The starting design, an 89-residue minibinder, sat against a TfoX N-terminal domain-containing protein from Hyphomicrobiales, meeting it mainly through strands and loops. Every structure and binding effect described here was predicted by computation, not measured.

Target sequence: MAVSSEYKAFVLEALDPLGDIRIRNMFGGAGVYYRDLMFGLIASETLHFKADDINKGAFEDEGMTQFLYEAPPKDGKEGRKISMSYWEIPGRLYDEPEELIEWAKAAIEAATRNKKTKPKRKKTSKKKLAGRKK

Starting design: QPPLDFVLTEDEKAAIIAAARELRERLRADPSWRPDPDDFPSGFGQLLLEFSPDGKTVRLRFFDGDLDETASQSMTVEEFGRLARELAQ

Backbone model:
């Protein structure tokens, strides 16, 4: 289900002190970006922040859970839930605007660390498809 | 028709083929239909298509299992159709 314009506006306003926030629809939800870096996810009108081993303890202490994607069944295998590195934020943060921004900054740092650990995509060789043309 | 700038996985090839088939079928059924990322591509693996406002170009965006974008490239819709056909051979 697409994220409503109203909910996106609410999130943009809440995160406005960070500057440079954009929300882009994706896969029935929306990604929340600081400049070109995705650090948040909106699914089912619920905001999630990126977390790794450095910041996820704060979410666990609040009893929050990871966003789960249910993968469709594959040949010979049952469908299964895949944990994502995005965690639901505590609802209380909407009443704590300075703390919300601190959690968002931690999420941006987690997203930055995660991006640095990923291998770069292989580039194609200059070989053309089939040797048909001159 | 230039190749993509990056190597595709088999799952990504399948996603491109499926997305192009769906696009062709929707346009054949209603030529005035305009693609919308919210409306179009749930179910093409981890590929998202973003069409230009005039519907003539598309940005292919690929994601990993953490929803991090791993690659993207823009092309014309005609080039996209040709790419999908070549991958299906």
């Amino acid at each position: 289900m697409a994220v409503s314009s109203e909910y996106k506006a609410f999130v943009l306003e809440a995160l406005d002190p960070l500057g440079d926030i954009r929300i882009r629809n994706m896969f029935g939800g929306a990604g929340v970006y600081y400049r070109d870096l995705m650090f948040g996810l909106i699914a089912s009108e619920t905001l999630h922040f990126k977390a790794d081993d450095i910041n996820k303890g704060a979410f666990e202490d609040e009893g929050m859970t990871q966003f789960l994607y249910e993968a469709p069944p594959k040949d010979g295998k049952e469908g299964r839930k895949i944990s994502m590195s995005y965690w639901e934020i505590p609802g209380r943060l909407y009443d704590e605007p300075e703390e919300l921004i601190e959690w968002a900054k931690a999420a941006i740092e987690a997203a930055t660390r995660n991006k640095k650990t990923k291998p770069k995509r292989k580039k194609t060789s200059k070989k053309k498809l089939a040797g048909r043309k001159k | 028709q230039p190749p993509l700038d990056f190597v595709l996985t088999e799952d990504e090839k399948a996603a491109i083929i499926a997305a192009a088939r769906e696009l062709r079928e929707r346009l054949r059924a209603d030529p005035s239909w305009r693609p919308d990322p919210d409306d179009f591509p749930s179910g093409f693996g981890q590929l998202l298509l973003e069409f230009s406002p005039d519907g003539k170009t598309v940005r292919l965006r690929f994601f990993d299992g953490d929803l991090d974008e791993t690659a993207s490239q823009s092309m014309t819709v005609e080039e996209f159709g040709r790419l999908a056909r070549e991958l299906a051979q």

Binder L48, F63 and L67 lay on a hydrophobic patch formed by target M26, F27, L41 and M84. Binder D64, D66 and D68 formed salt bridges with target K118, and the binder's N-terminal loop ran alongside target residues R121 to T124. This design was the initial reference, the running best on which each trial was built and against which it was compared.

Trial 1 combined D38L and F63Y. Binder D38 had touched target A2 and hydrogen-bonded to N25, while binder F63 had rested on target M26 and F27. The variant ranked far lower and could not be placed reliably on the target. Losing a polar contact or pushing a hydroxyl into a nonpolar patch could each have been responsible.

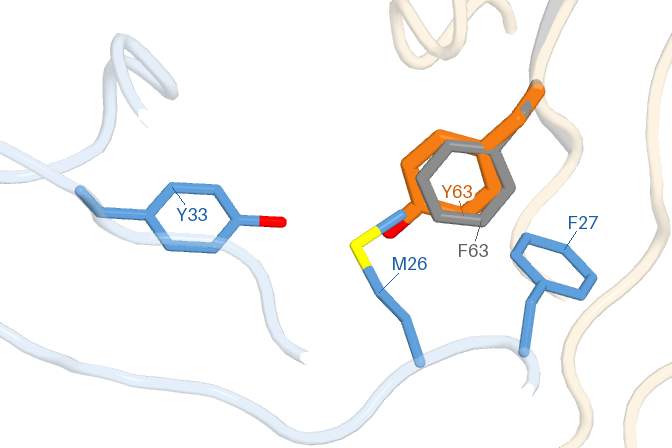
F63Y overlaid on the reference pose near target M26, F27 and Y33, with the old side chain gray, the new one orange and target residues blue. These views use one predicted model apiece and draw its polar contacts as dashes; the text goes by what most predictions agree on, which may be fewer bonds.

Trial 2 introduced L67I and T70F. Binder L67 had contacted target M26, L41 and M84, and binder T70 had hydrogen-bonded to target R121. The pair was predicted to be tolerated. Isoleucine kept M26 and M84 but lost L41, and the new ring lay against R121, so packing may have made up for the hydrogen bond.

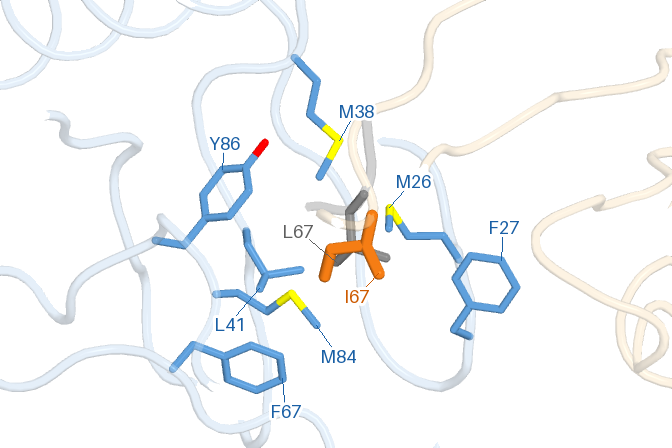
L67I among target M26, F27, M38, L41, F67, M84 and Y86.

In trial 3, the mutations were E12A, E50K and L67Y. Binder E12 and E50 had formed salt bridges with target R121 and R24, respectively, and binder L67 had sat in the hydrophobic patch. This combination was predicted to be severely damaging, and its placement was uncertain. Removing both acids while putting a larger, more polar residue in the patch left no single cause identifiable.

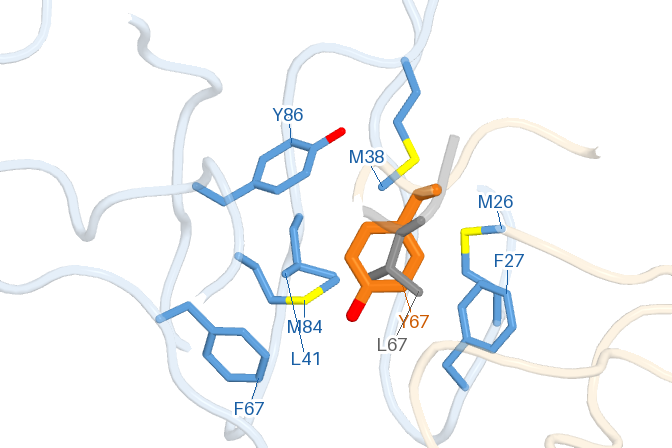
L67Y with target M26, F27, M38, L41, F67, M84 and Y86.

Trial 4 changed the binder's N-terminal loop with L4M and V7Q. L4 had made a backbone hydrogen bond to target T124, while V7 had bonded through its backbone to target R121 and K122 and leaned on K122. The ranking was essentially unchanged. Methionine only grazed T124, but glutamine kept the valine's contacts, probably because they depended mostly on the main chain.

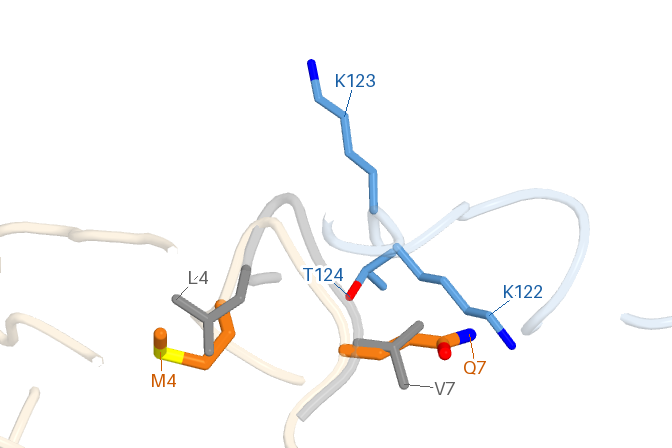
V7Q and L4M beside target K122, K123 and T124.

Trial 5 paired D39N with Q46V. Binder D39 had no persistent target contact, and binder Q46 had only brushed target F27. The variant outperformed the reference in silico and replaced it, so both mutations were carried forward. Binder N39 lay against target N25 and M26 and hydrogen-bonded to the backbone of F27, while V46 remained peripheral. Binder F44 also gained contact with target M84. Unlike aspartate, asparagine is neutral and can donate a hydrogen bond, which may have suited this site, although neither mutation was tested alone.

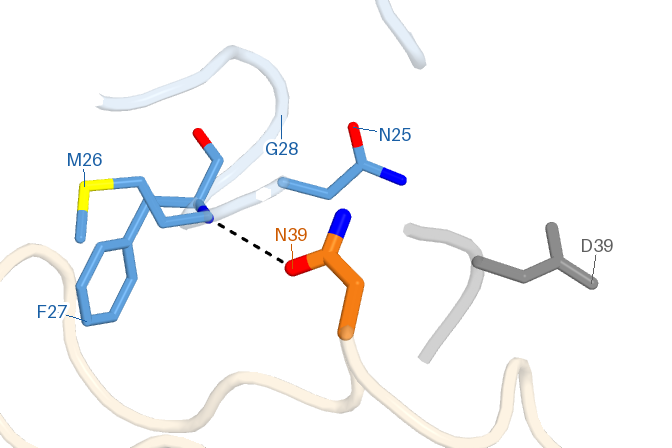
D39N near target N25, M26, F27 and G28, with the old binder overlaid on the new pose.

Trial 6 made F6D and E12I, at binder residues that had both engaged target R121, F6 by packing and E12 by a salt bridge. Predicted binding was greatly diminished, and no dependable pose emerged. The new aspartate apparently could not make up for the loss of both the ring and the original acid.

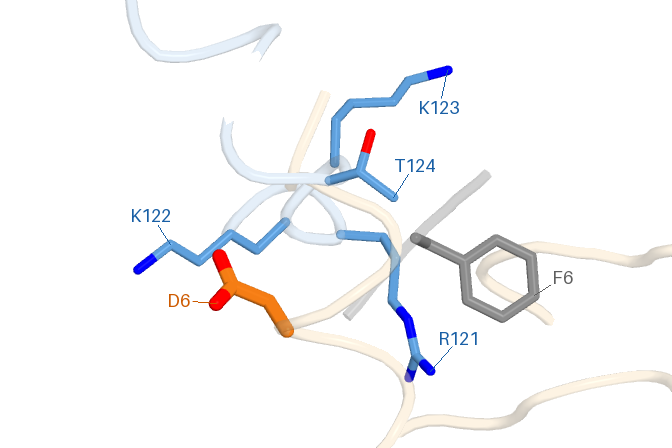
F6D overlaid on the reference pose beside target R121, K122, K123 and T124.

D5H and F44L followed in trial 7. Binder D5 had shared a backbone hydrogen bond with target T124, and binder F44 had covered target F27, Y69 and M84. The design ranked lower. Histidine kept the bond and reached target L129, but leucine merely skimmed target P72. Leaving that hydrophobic surface uncovered was a plausible cost.

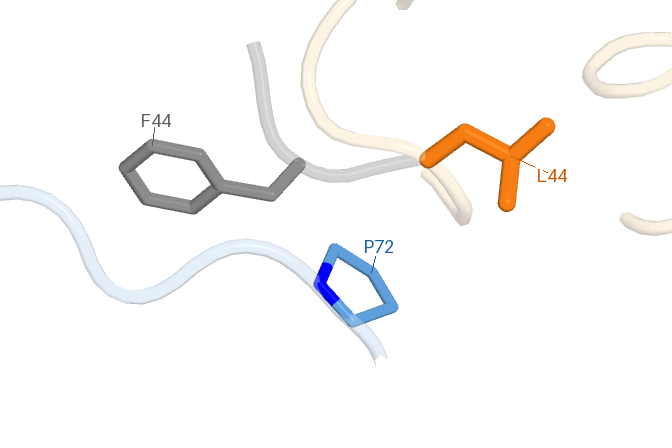
F44L near target P72, with the old binder overlaid on the new pose.

Trial 8 comprised R61Q and E69D. Binder R61 had stood near the like-charged target R24, which binder E69 had scarcely touched. The variant underperformed by a wide margin in silico. Glutamine made only glancing contact with R24, aspartate had no steady partner, and binder F44 came away from target F27, Y69 and M84. That loss may have outweighed any relief of repulsion, though the contacts did not explain why it happened.

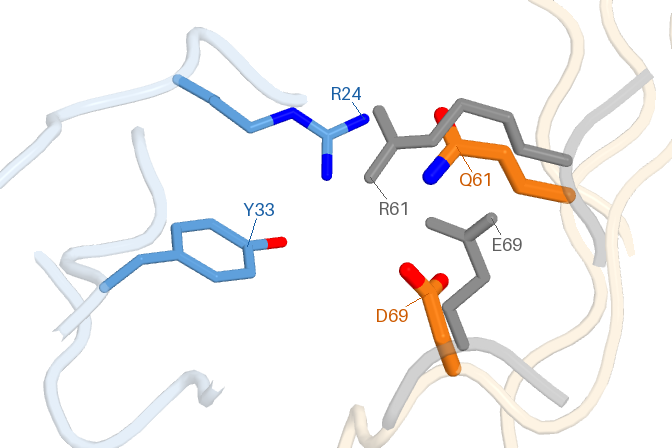
R61Q and E69D with target R24 and Y33.

Trial 9 brought together A14R, G45I and E50K. Binder A14 had no stable contact, G45 had just reached target F27, and E50 had been paired with target R24. The set was predicted to diminish binding. Binder R14 brushed target D75, and K50 found no partner. Binder I45 settled on target F27 and Y69, but its neighbor F44 lost F27 and M84, suggesting that the two bulky side chains competed for one surface.

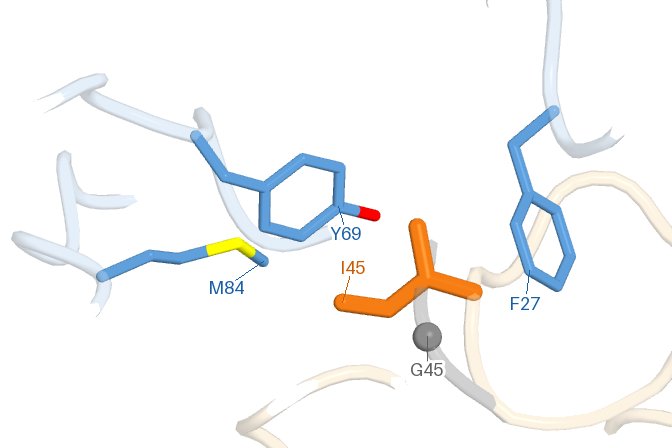
G45I with target F27, Y69 and M84.

For trial 10, the mutations were F6M, D64L and L67F. Binder F6 had leaned on target R121, D64 had formed a salt bridge with target K118, and L67 had contacted target F27, M38, L41 and M84. The result ranked below the reference. The pose shifted, with methionine making a backbone bond to target T124 and phenylalanine lying on target M26, M38, L41 and M84. Neither binder L64 nor D66 paired with K118, and binder F44 lost target F27 and M84, either of which could have contributed.

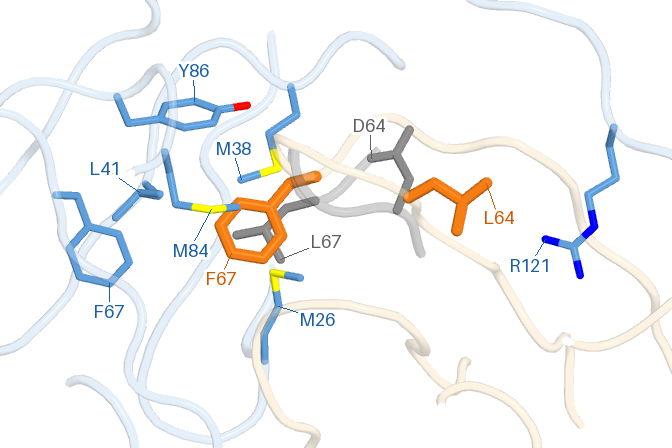
Binder L67F and D64L with target M26, M38, L41, F67, M84, Y86 and R121.

Trial 11 consisted of R21Y and D38S. Binder R21 had made no lasting target contact, and binder D38 by then only grazed target N25. The pair was predicted to be highly damaging. Neither new residue engaged the target, and binder F44 lost its hold on target F27, Y69 and M84. Direct contacts did not account for so large a drop, so one of the old residues may have supported the binder's shape.

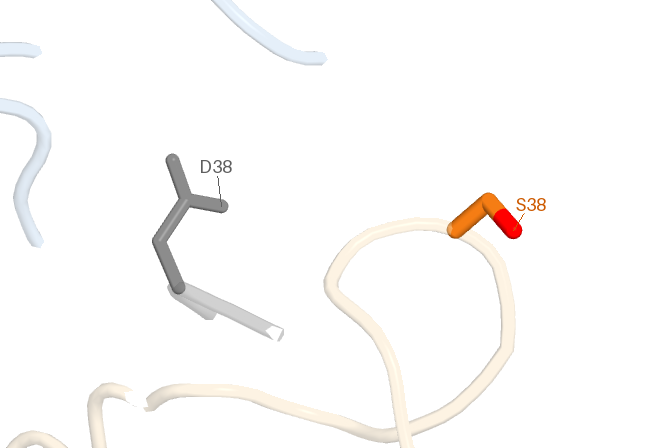
D38S, with the old binder overlaid on the new pose and no target residue close enough to draw.

Trial 12 applied F44Y and L48A. Binder F44 had lain across target F27, Y69 and M84, and binder L48 against target M26 and F27. This variant underperformed in silico. In a shifted pose, tyrosine had no steady contact and alanine retained only F27, so reduced hydrophobic coverage was a likely reason.

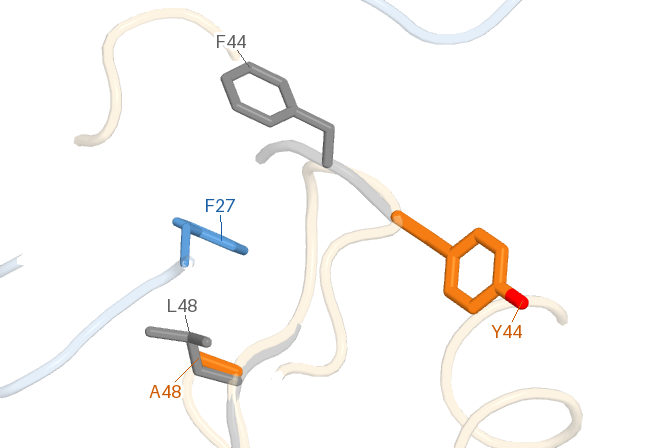
F44Y and L48A near target F27, with the old binder overlaid on the new pose.

Trial 13 combined F44G, G45I and E86L. Binder F44 had covered target F27, Y69 and M84, G45 had brushed F27, and E86 had no regular partner. No appreciable change in binding was predicted. Binder I45 took over F27, Y69 and M84, while G44 made only faint contacts and L86 stayed off the target. Isoleucine thus seemed able to stand in for the neighboring ring.

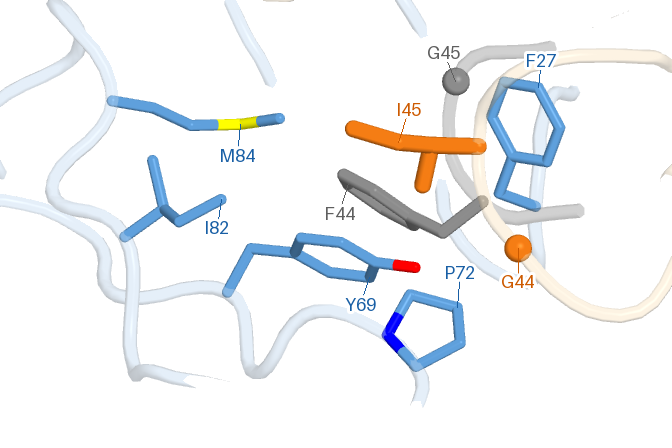
F44G and G45I with target F27, Y69, P72, I82 and M84.

In trial 14, F44G and G45I were made with E50K. As before, binder F44 had covered target F27, Y69 and M84, G45 had brushed F27, and E50 had formed a salt bridge with target R24. The combination was predicted to boost binding greatly and became the reference, with all three mutations retained. Binder I45 again covered the ring's former site, binder D38 gained a backbone hydrogen bond with target F27, and binder N39 packed against F27. Binder K50 had no steady contact, but R59 and R61 were no longer close to target R24, which may have eased repulsion. Comparison with trial 13 pointed to E50K, the retention of E86, or both. Trial 9 suggested that G45I and E50K needed the room left by F44G, although it had also carried A14R.

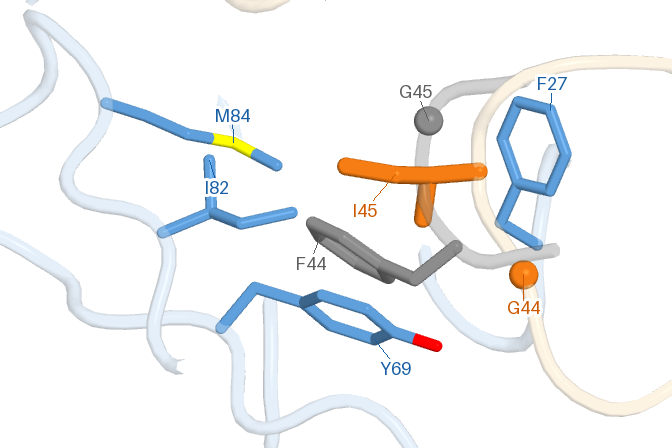
F44G and G45I with target F27, Y69, I82 and M84.

Trial 15 tested P3W and D38L. Binder P3 had no consistent contact, whereas binder D38 had touched target N25 and bonded to the backbone of F27. The design ranked far lower, with no reliable placement. Every replacement of D38 had now accompanied a large drop, hinting that aspartate supported this loop, though it was never mutated alone.

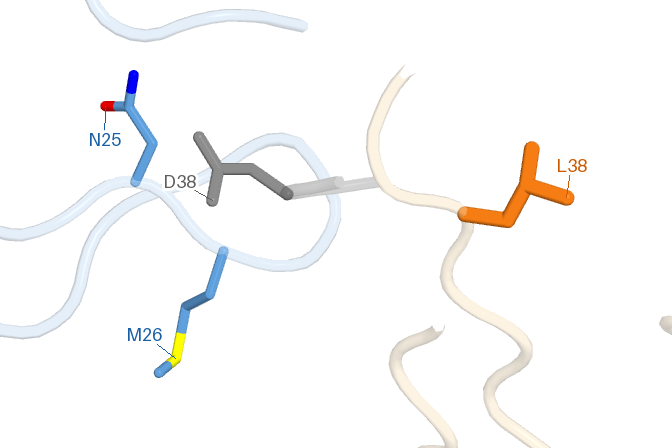
D38L overlaid on the reference pose near target N25 and M26.

Trial 16 introduced F6V, I45G and L67F. Binder F6 had rested on target R121, I45 on target F27, Y69 and M84, and L67 on target M26, F27, M38 and M84. These mutations were predicted to diminish binding sharply. Valine kept R121, and phenylalanine kept the leucine's partners and added target Y69, but glycine offered only a backbone bond to Y69. With glycine at both 44 and 45, the binder loop probably lost a hydrophobic anchor and became more flexible.

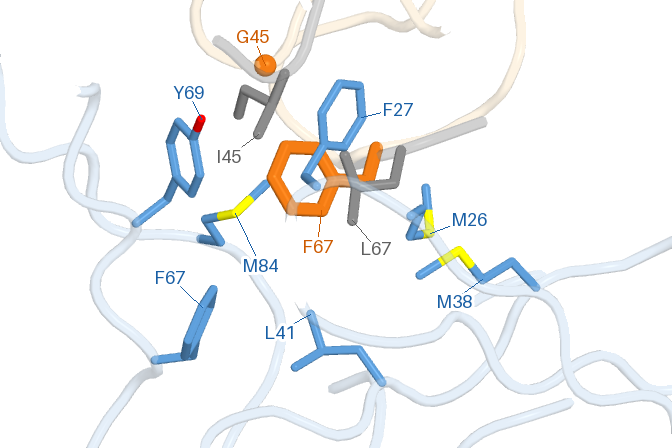
Binder L67F and I45G with target M26, F27, M38, L41, F67, Y69 and M84.

Trial 17 made D5Q, N39Q and I45M. Binder D5 had bonded to the backbone of target T124, N39 had packed against target F27, and I45 had covered F27, Y69 and M84. The variant ranked well below the reference, a large drop. Binder Q5 kept the bond, and M45 kept the isoleucine's partners and added target F67, but Q39 left F27 and only skimmed target G28. The longer amide may have fitted poorly, and methionine's flexibility may also have been costly.

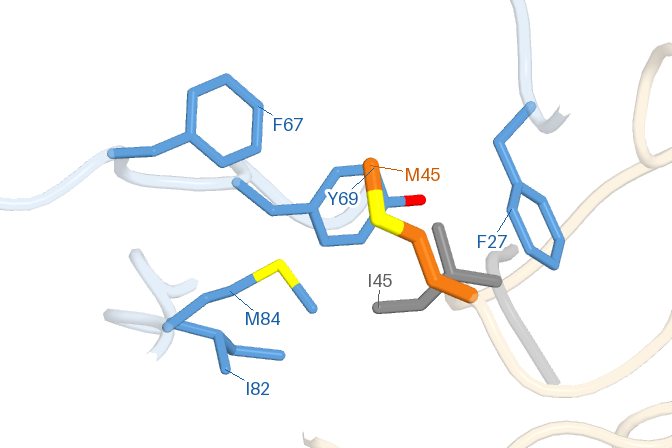
I45M with target F27, F67, Y69, I82 and M84.

The best design overall came from trial 14 and carried D39N, F44G, G45I, Q46V and E50K. It ranked far higher than the start, and its interface was predicted with confidence.

Final design: QPPLDFVLTEDEKAAIIAAARELRERLRADPSWRPDPDNFPSGGIVLLLKFSPDGKTVRLRFFDGDLDETASQSMTVEEFGRLARELAQ

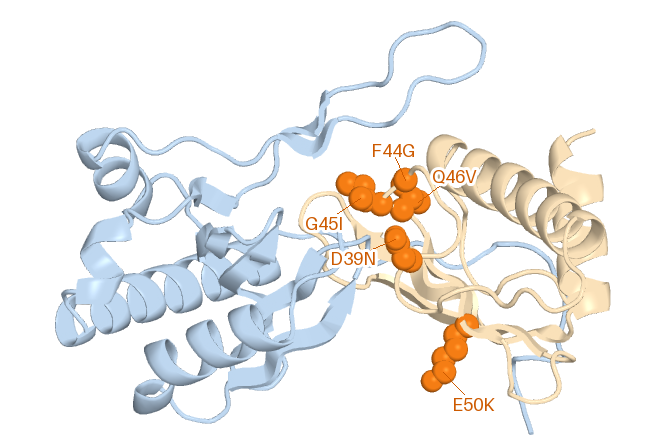
The final complex, with the target pale blue, the binder pale orange and side chains that differ from the start as orange spheres.

The predictions favored hydrophobic coverage of target M26, F27, M38, Y69 and M84. This came from binder I45, with glycine beside it at 44, together with L48, F63 and an aliphatic residue at 67. Binder D38 and N39 lined the edge of the patch at target N25 and F27. The target's basic residues were met by acids, with binder D64, D66 and D68 at K118, D66 also at target K50, and binder E12 at R121 alongside F6. Binder positions 5 and 7 bonded mainly through the backbone and appeared less demanding. An acid opposite target R24 was dispensable, since the best design had lysine at 50.

Because mutations were always made in groups, the cautions are inferences. The predictions disfavored replacing binder D38, E12 or R61, lengthening N39, shrinking L48, putting an aromatic ring at 67, and having bulky side chains at both 44 and 45 or at neither.